Q: The target is a putative endonuclease from Paraperlucidibaca, possibly one domain of it: MAVWSVYLLLCHGQRIYTGVSTDVARRVAQHERGTGAKFTRAHTPIALLGTTTCASRGEALRLEHRIKQLSPDAKRALALSWQSGLAPESPSDTPHKHAPPAP

The starting binder is a nanobody, numbered sequentially: QVQLQESGGGLVQAGGSLRLSCAASGSSSIILRDGWYRQAPGKQRELLASIYSGGDTDYADSVKDRFTISRDNAKNTVYLQINSLKPEDTAVYYCNSRLLLVSGLIESYWGQGTQVTVSS

Modelled complex:
Amino acid sequence: MAVWSVYLLLCHGQRIYTGVSTDVARRVAQHERGTGAKFTRAHTPIALLGTTTCASRGEALRLEHRIKQLSPDAKRALALSWQSGLAPESPSDTPHKHAPPAP
Amino acid sequence: QVQLQESGGGLVQAGGSLRLSCAASGSSSIILRDGWYRQAPGKQRELLASIYSGGDTDYADSVKDRFTISRDNAKNTVYLQINSLKPEDTAVYYCNSRLLLVSGLIESYWGQGTQVTVSS
């Protein structure tokens, strides 16, 4: 059936949008058209930073919610980890680390 | 390197029709939006029609009853059917693609244009 993904989209103004979709490319096209989220209507897309698949819609929505709480630097690091084939780190389990507070 | 090539322009009498084609090559990128534009001498380039991934279309009011945009994904080609042509439709017609590249960047690419000349 449909495969749910979470994605991170870089937009103008240094803003990073977090969203969920079963067809990320089509969703990015909606953002391009200006019929996506209100966030992206004000800050047009520049790059898809990364995607990750989830086992269910519920998992995708929970992950989306947690990612939205991250700093921009943490979002970029997470997106990079998805591209390198490493499993995404869950921030809810081990809240720390090594990342210093955001600037 | 992505390349776009328009074709199908030419000289046509008023009231006639043409189908313009824009073939894309050199890319494994994902198309977010294809658009057709035109530019007459001394005028600004104007957006005529767009087709988005997923099939949604938008048209400029000036052409929405006469022009139709479509896409053949298997041929990686977008079309503009232009009907009931008038001398004021004389222009160079350009295609533009907004692509999601493998790198994740979203980039704009333009063709070189095809001339449409409508005689009265």
């Amino acid at each position: 059936m449909a495969v749910w993904s979470v994605y991170l989209l870089l937009c103008h103004g240094q803003r990073i949008y977090t969203g969920v979709s079963t067809d990320v490319a089509r969703r990015v096209a909606q953002h391009e058209r200006g019929t996506g989220a209100k966030f992206t209507r004000a800050h047009t897309p520049i790059a898809l930073l990364g995607t990750t698949t989830c086992a269910s819609r519920g998992e995708a929505l929970r992950l989306e919610h947690r990612i939205k709480q991250l700093s921009p630097d943490a979002k970029r690091a997470l997106a990079l980890s998805w591209q390198s084939g490493l499993a995404p780190e869950s921030p809810s389990d081990t809240p720390h680390k090594h990342a210093p507070p955001a600037p | 390197q992505v390349q776009l090539q328009e074709s199908g322009g030419g000289l046509v009498q008023a009231g006639g029709s043409l189908r313009l084609s824009c073939a894309a090559s050199g890319s494994s990128s994902i198309i977010l939006r294809d658009g057709w534009y035109r530019q007459a001498p001394g005028k600004q380039r104007e957006l005529l029609a767009s087709i988005y991934s997923g099939g949604d279309t938008d048209y400029a009011d000036s052409v929405k009853d006469r022009f139709t945009i479509s896409r053949d994904n298997a041929k990686n080609t977008v079309y503009l059917q232009i009907n009931s042509l008038k001398p004021e439709d004389t222009a160079v017609y350009y295609c533009n693609s907004r692509l999601l590249l493998v790198s994740g960047l979203i980039e704009s690419y333009w063709g070189q244009g095809t001339q449409v000349t409508v005689s009265s």

A: Every structure here is computed, and every gain, loss or tie is an estimate, not a measurement.

Q: In the binder's CDR2, Ser53 grazes target Arg26 and Ala29. Is predicted binding diminished by S53D?

A: Yes. Asp53 only brushes those residues and Ala25, though binder Leu32 gains contact with target Glu32. With no salt bridge to Arg26, the carboxylate may lose water without compensation. The start remains the reference.

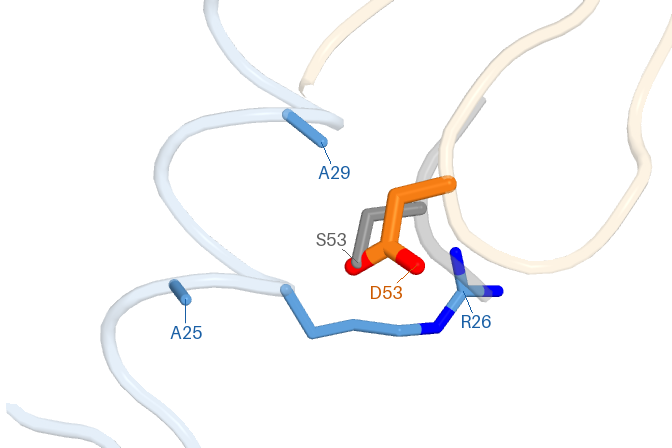
S53D beside target Ala25, Arg26 and Ala29, with the old side chain gray, the new orange and the target blue. Here and below, any dashes link polar atoms that lie close in one sampled model; the text follows the consensus of the predictions, so the two can differ.

Q: In CDR3, Gly104 makes a backbone hydrogen bond with target Leu48, and Leu105 brushes target Ile46 and Ala47. Where does G104P+L105S land relative to the reference?

A: Far below it, with no reliable pose predicted. Proline lacks an amide hydrogen and restricts the backbone, which could disrupt the pairing with Leu48, but Ser105 may share the blame.

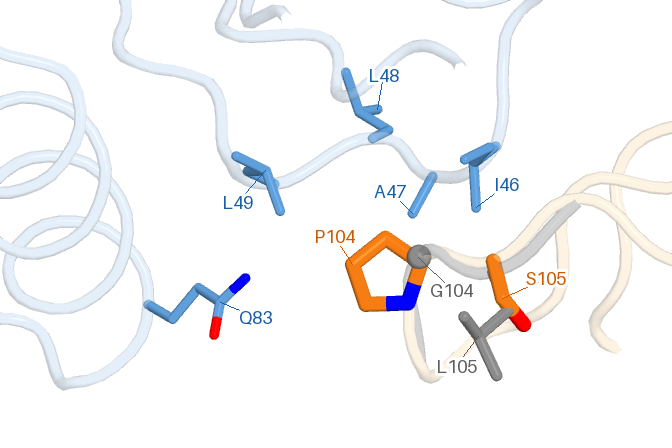
G104P+L105S overlaid on the earlier pose, near target Ile46, Ala47 and Leu48.

Q: Ile30 in CDR1 rests against target Ala25, while Leu99 and Ser103 make no lasting contact. Does I30T+L99V+S103N tend to improve or spoil predicted binding?

A: It tends to improve it, and becomes the reference. Thr30 only grazes Ala25, and the other two still make no lasting contact, so the contacts do not explain the gain.

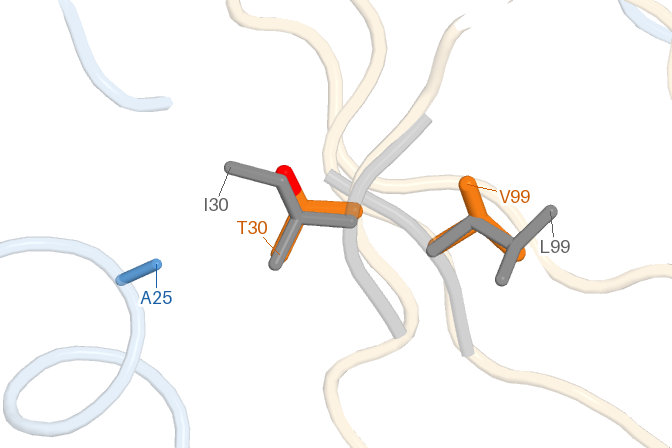
I30T and L99V near target Ala25, with the old binder overlaid on the new pose.

Q: Binder Leu32 packs against target Val28 and Ala29. Ile106 lies along target Pro45, Ile46 and Ala47, with a backbone hydrogen bond to Ile46. Does L32V+I106T diminish predicted binding?

A: Yes, greatly, and no dependable pose emerges. Both side chains shrink and one turns polar, which probably weakens the hydrophobic packing.

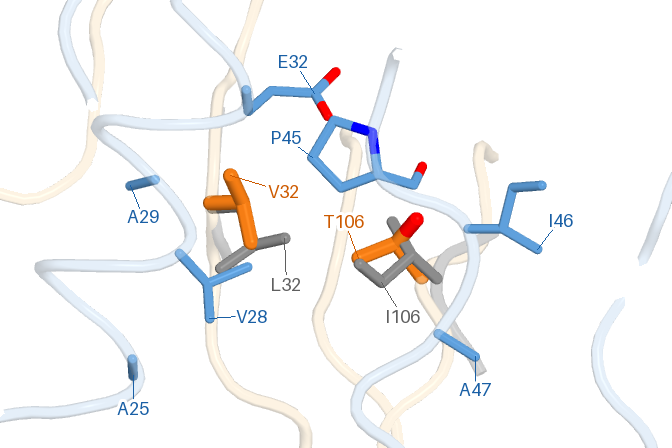
L32V+I106T overlaid on the earlier pose, near target Val28, Ala29 and Pro45 to Ala47.

Q: Binder Ser29 has no stable contact with the target. Where is S29G predicted to land?

A: Above the reference, which it replaces. Gly29 makes no stable contact either. Glycine's flexibility might let CDR1 settle more comfortably, but that is conjecture.

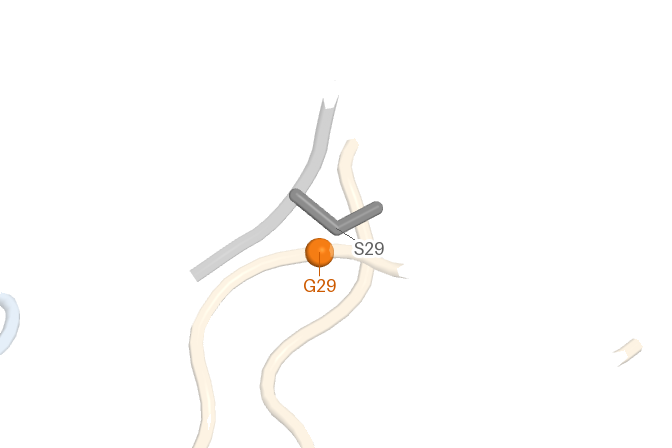
S29G, with no target residue close enough to draw.

Q: Binder Arg98 packs and forms a salt bridge with target Glu32, and hydrogen-bonds to the backbone of target Pro45. Does R98K improve or spoil predicted binding?

A: It spoils it badly. Lysine keeps the Glu32 contacts but loses the Pro45 bond. The pose shifts, and binder Arg33 and Tyr52 come off Glu32. Charge alone seems insufficient: arginine's branched tip can hold both partners at once.

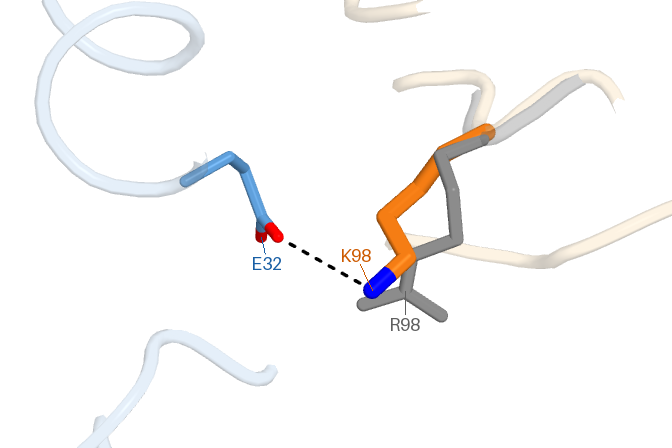
R98K beside target Glu32, with the old binder overlaid on the new pose.

Q: Gly104 pairs with target Leu48 through its backbone. Is predicted binding diminished by G104D?

A: Yes. Asp104 keeps the hydrogen bond and adds packing on Leu48. A charge may sit poorly against leucine, or the loop may need glycine's backbone freedom.

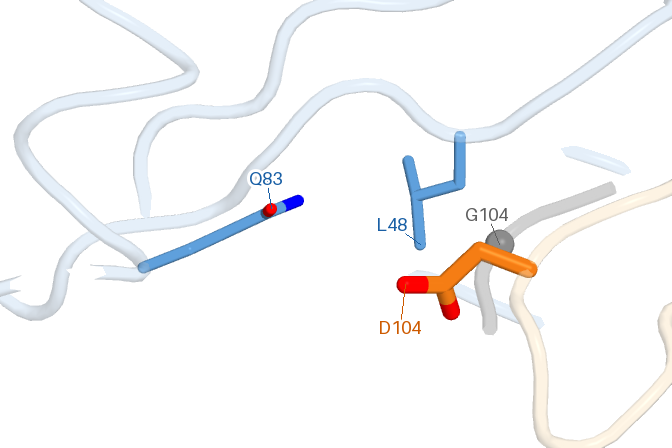
G104D near target Leu48 and Gln83.

Q: Binder Asp58 forms a salt bridge with target Arg33, and Ile106 lines target Pro45 to Ala47. Where does D58E+I106L land in the predictions?

A: Far below the reference. Both keep their contacts, with Glu58 also packing on target Arg33 and Leu106 reaching target Val28. But the pose moves: binder Arg33 and Tyr52 leave target Glu32, and Arg98 loses its bond to Pro45. Either reshaped side chain could be nudging the binder out of place.

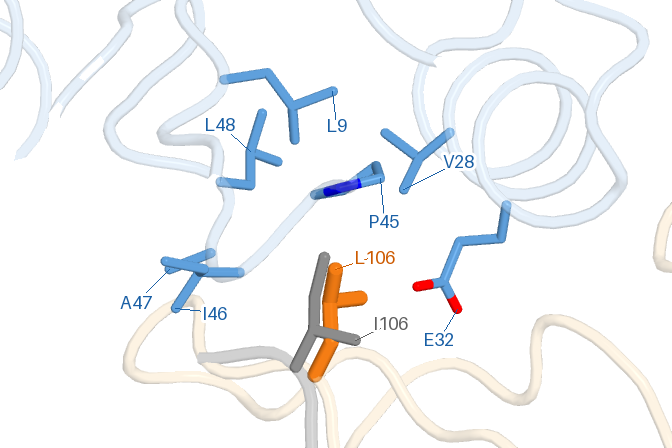
I106L among target Val28, Glu32 and Pro45 to Leu48.

Q: In the reference, Thr30 packs against target Ala25, Gly54 grazes target Arg26, and Leu105 brushes target Ile46 and Ala47. Does T30I+G54E+L105E improve or spoil predicted binding?

A: It spoils it severely. Glu54 gains a salt bridge with Arg26, while Ile30 and Glu105 touch what their predecessors did. The binder shifts, losing the bridge from Asp58 to target Arg33 and the packing of Leu100 on target Leu48. The new bridge apparently cannot repay those losses.

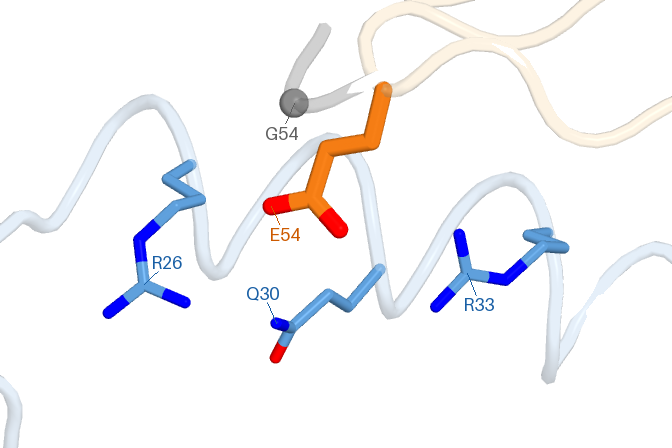
G54E near target Arg26, Gln30 and Arg33.

Q: Ser53 lightly touches target Arg26 and Ala29, and Arg98 links target Glu32 and Pro45. Does S53Y+R98W diminish predicted binding?

A: Yes, sharply, leaving no credible pose. Tryptophan cannot form the salt bridge with Glu32, a likely cause given how even lysine fares there, though Tyr53 may contribute.

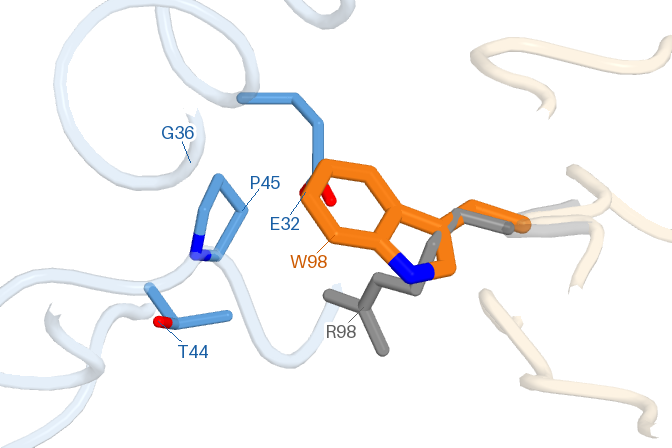
R98W overlaid on the earlier pose, near target Glu32, Thr44 and Pro45.

Q: Where is S53N+I106W predicted to land, given Ser53's faint contacts and Ile106's hold on target Pro45 to Ala47?

A: Far below the reference. Asn53 packs on target Ala25 and Arg26. Trp106 reaches target Val28 and hydrogen-bonds to target Glu32, but loses the backbone bond to Ile46. The pose shifts, pulling binder Arg33 and Tyr52 off Glu32 and Arg98 off Pro45. The indole may simply be too large.

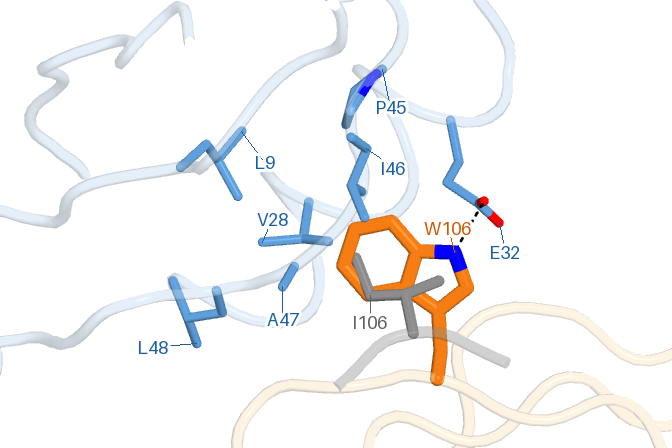
I106W among target Val28, Glu32 and Pro45 to Leu48.

Q: Binder Leu32 sits on target Val28 and Ala29, and Tyr52 on target Glu32 and Arg33. Does L32I+Y52D improve or spoil predicted binding?

A: It spoils it heavily. Ile32 now packs on target Ala25 instead, and Asp52 on Ala29. Binder Asp56 gains a salt bridge with target Arg26, but Asp58 loses its own, and binder Arg33 leaves Glu32. The grip on this helix seems to slip.

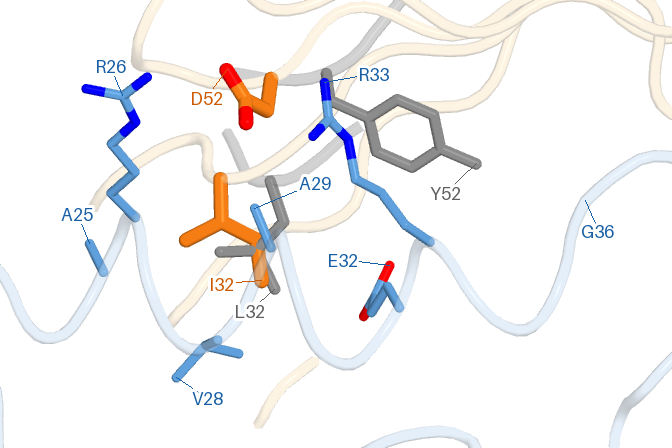
L32I+Y52D beside target Ala25, Arg26, Val28, Ala29, Glu32 and Arg33.

Q: Ile106 packs along target Pro45 to Ala47. Is predicted binding diminished by I106T alone?

A: Yes, drastically; again no reliable pose forms. This mutation suffices without L32V. Threonine shares isoleucine's branching but is shorter and polar, so hydrophobic bulk probably matters here.

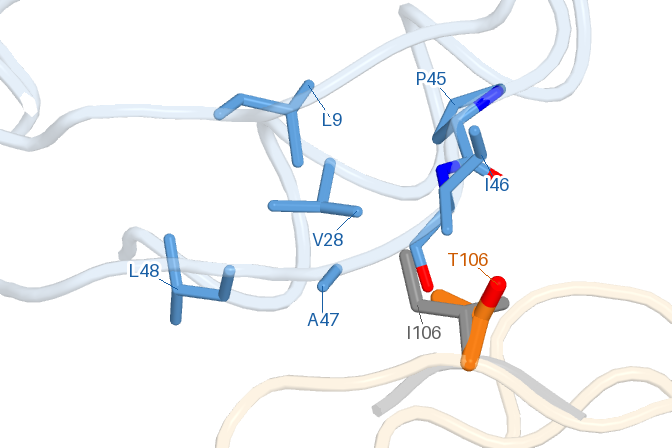
I106T overlaid on the earlier pose, near target Leu9, Val28 and Pro45 to Leu48.

Q: Tyr52 leans on target Glu32 and Arg33. Where does Y52D by itself land in the predictions?

A: Far below the reference. Asp52 merely skims target Arg26 and Ala29, and the shifted pose brings the binder's Arg33 near the target's Arg33, like charge against like. Aspartate presumably cannot replace the ring's broad surface, and may be repelled by Glu32.

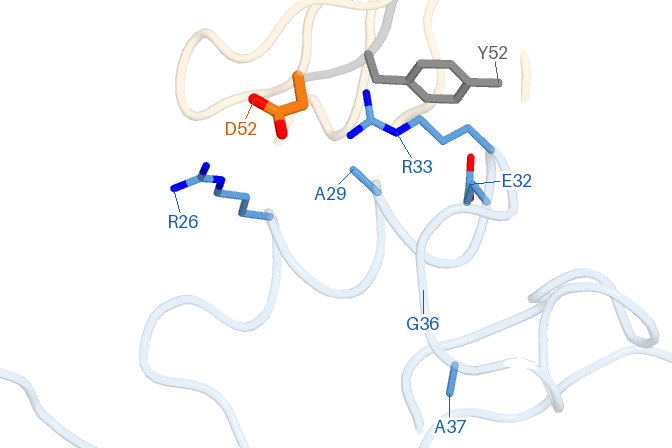
Y52D near target Arg26, Ala29, Glu32 and Arg33.

Q: Asn103 makes no lasting target contact. Does reverting it with N103S improve or spoil predicted binding?

A: It seems to do neither, and the reference stays. The pose shifts, but Ser103 has no lasting contact either. The earlier triple mutant's gain therefore probably owes little to Asn103.

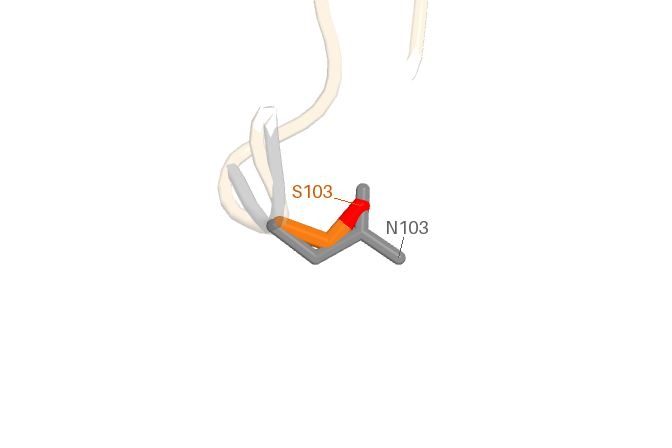
N103S, with no target residue within drawing range.

Q: Binder Leu32 contacts target Val28 and Ala29, Gly104 pairs with target Leu48, and Ile106 covers target Pro45 to Ala47. Does L32V+G104L+I106V diminish predicted binding?

A: Yes. Val32 adds contact with target Glu32, Leu104 packs on Leu48, and both backbone bonds survive, but Val106 no longer packs on Ala47. Thinner packing there or the loss of glycine could be responsible.

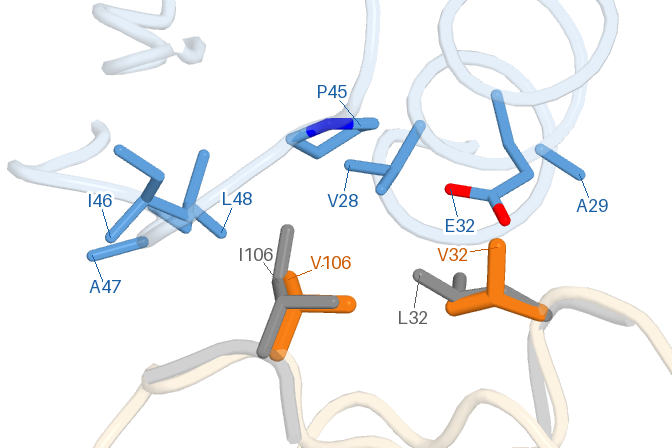
I106V and L32V near target Val28, Ala29, Glu32 and Pro45 to Leu48.

Q: Ser53 grazes target Arg26 and Ala29, and Leu105 grazes target Ile46 and Ala47. Where is S53L+L105I predicted to land?

A: Above the reference, and it takes over that role. Leu53 packs on target Ala25 and Arg26, while Ile105 stays in light contact. Leucine plausibly suits alanine's methyl and the nonpolar part of arginine, though neither mutation is tested alone.

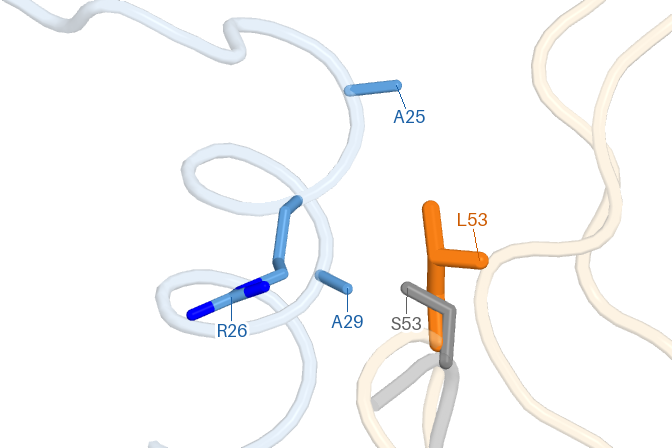
S53L beside target Ala25, Arg26 and Ala29.

Q: Gly104 and Ile106 make backbone bonds to target Leu48 and Ile46, respectively. Does G104Y+I106L improve or spoil predicted binding?

A: It spoils it greatly. Both bonds persist, Tyr104 packs on target Leu48, Gly50 and Gln83, and Leu106 reaches target Val28. As in the other Leu106 design, binder Leu32 gains target Ala25 and binder Arg33 loses target Glu32, hinting that leucine disturbs the fit despite the added contacts.

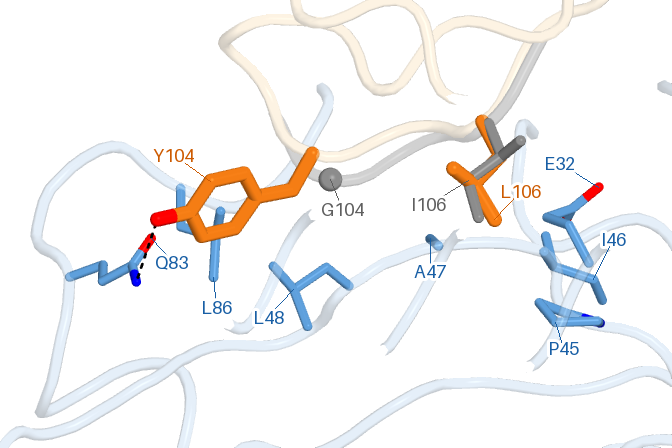
G104Y+I106L near target Pro45 to Leu48 and Gln83, with the old binder overlaid on the new pose.

Q: Which design is best overall?

A: The one carrying S29G+I30T+S53L+L99V+S103N+L105I, predicted to bind far better than the start, with a confidently modelled interface: QVQLQESGGGLVQAGGSLRLSCAASGSSGTILRDGWYRQAPGKQRELLASIYLGGDTDYADSVKDRFTISRDNAKNTVYLQINSLKPEDTAVYYCNSRVLLVNGIIESYWGQGTQVTVSS

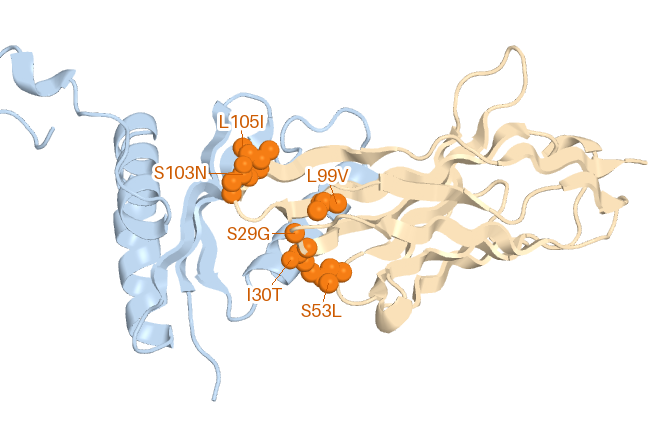
The final complex, target pale blue and binder pale orange, with side chains that differ from the start as orange spheres.

Q: What does this target want from a binder?

A: The predictions favor gripping a helix and a neighboring strand together. On the helix, target Glu32 takes arginine at binder position 98, which also bonds to target Pro45, plus packing from binder Arg33 and aromatic Tyr52. Target Arg33 pairs with acidic Asp56 and Asp58. Nonpolar Leu32 covers target Val28 and Ala29, and Leu53 appears to suit target Ala25 and Arg26.

Along the strand, the predictions favor glycine at 104 and isoleucine at 106, bonded by their backbones to target Leu48 and Ile46, with Leu100 packing on Leu48.

They disfavor aspartate at 52, 53 or 104, lysine at 98 and threonine at 106. Every design replacing Leu32, Tyr52, Arg98, Gly104 or Ile106 fares worse, though often with other mutations present. The predicted gains come from changes around that core, and new contacts do not help when they displace it.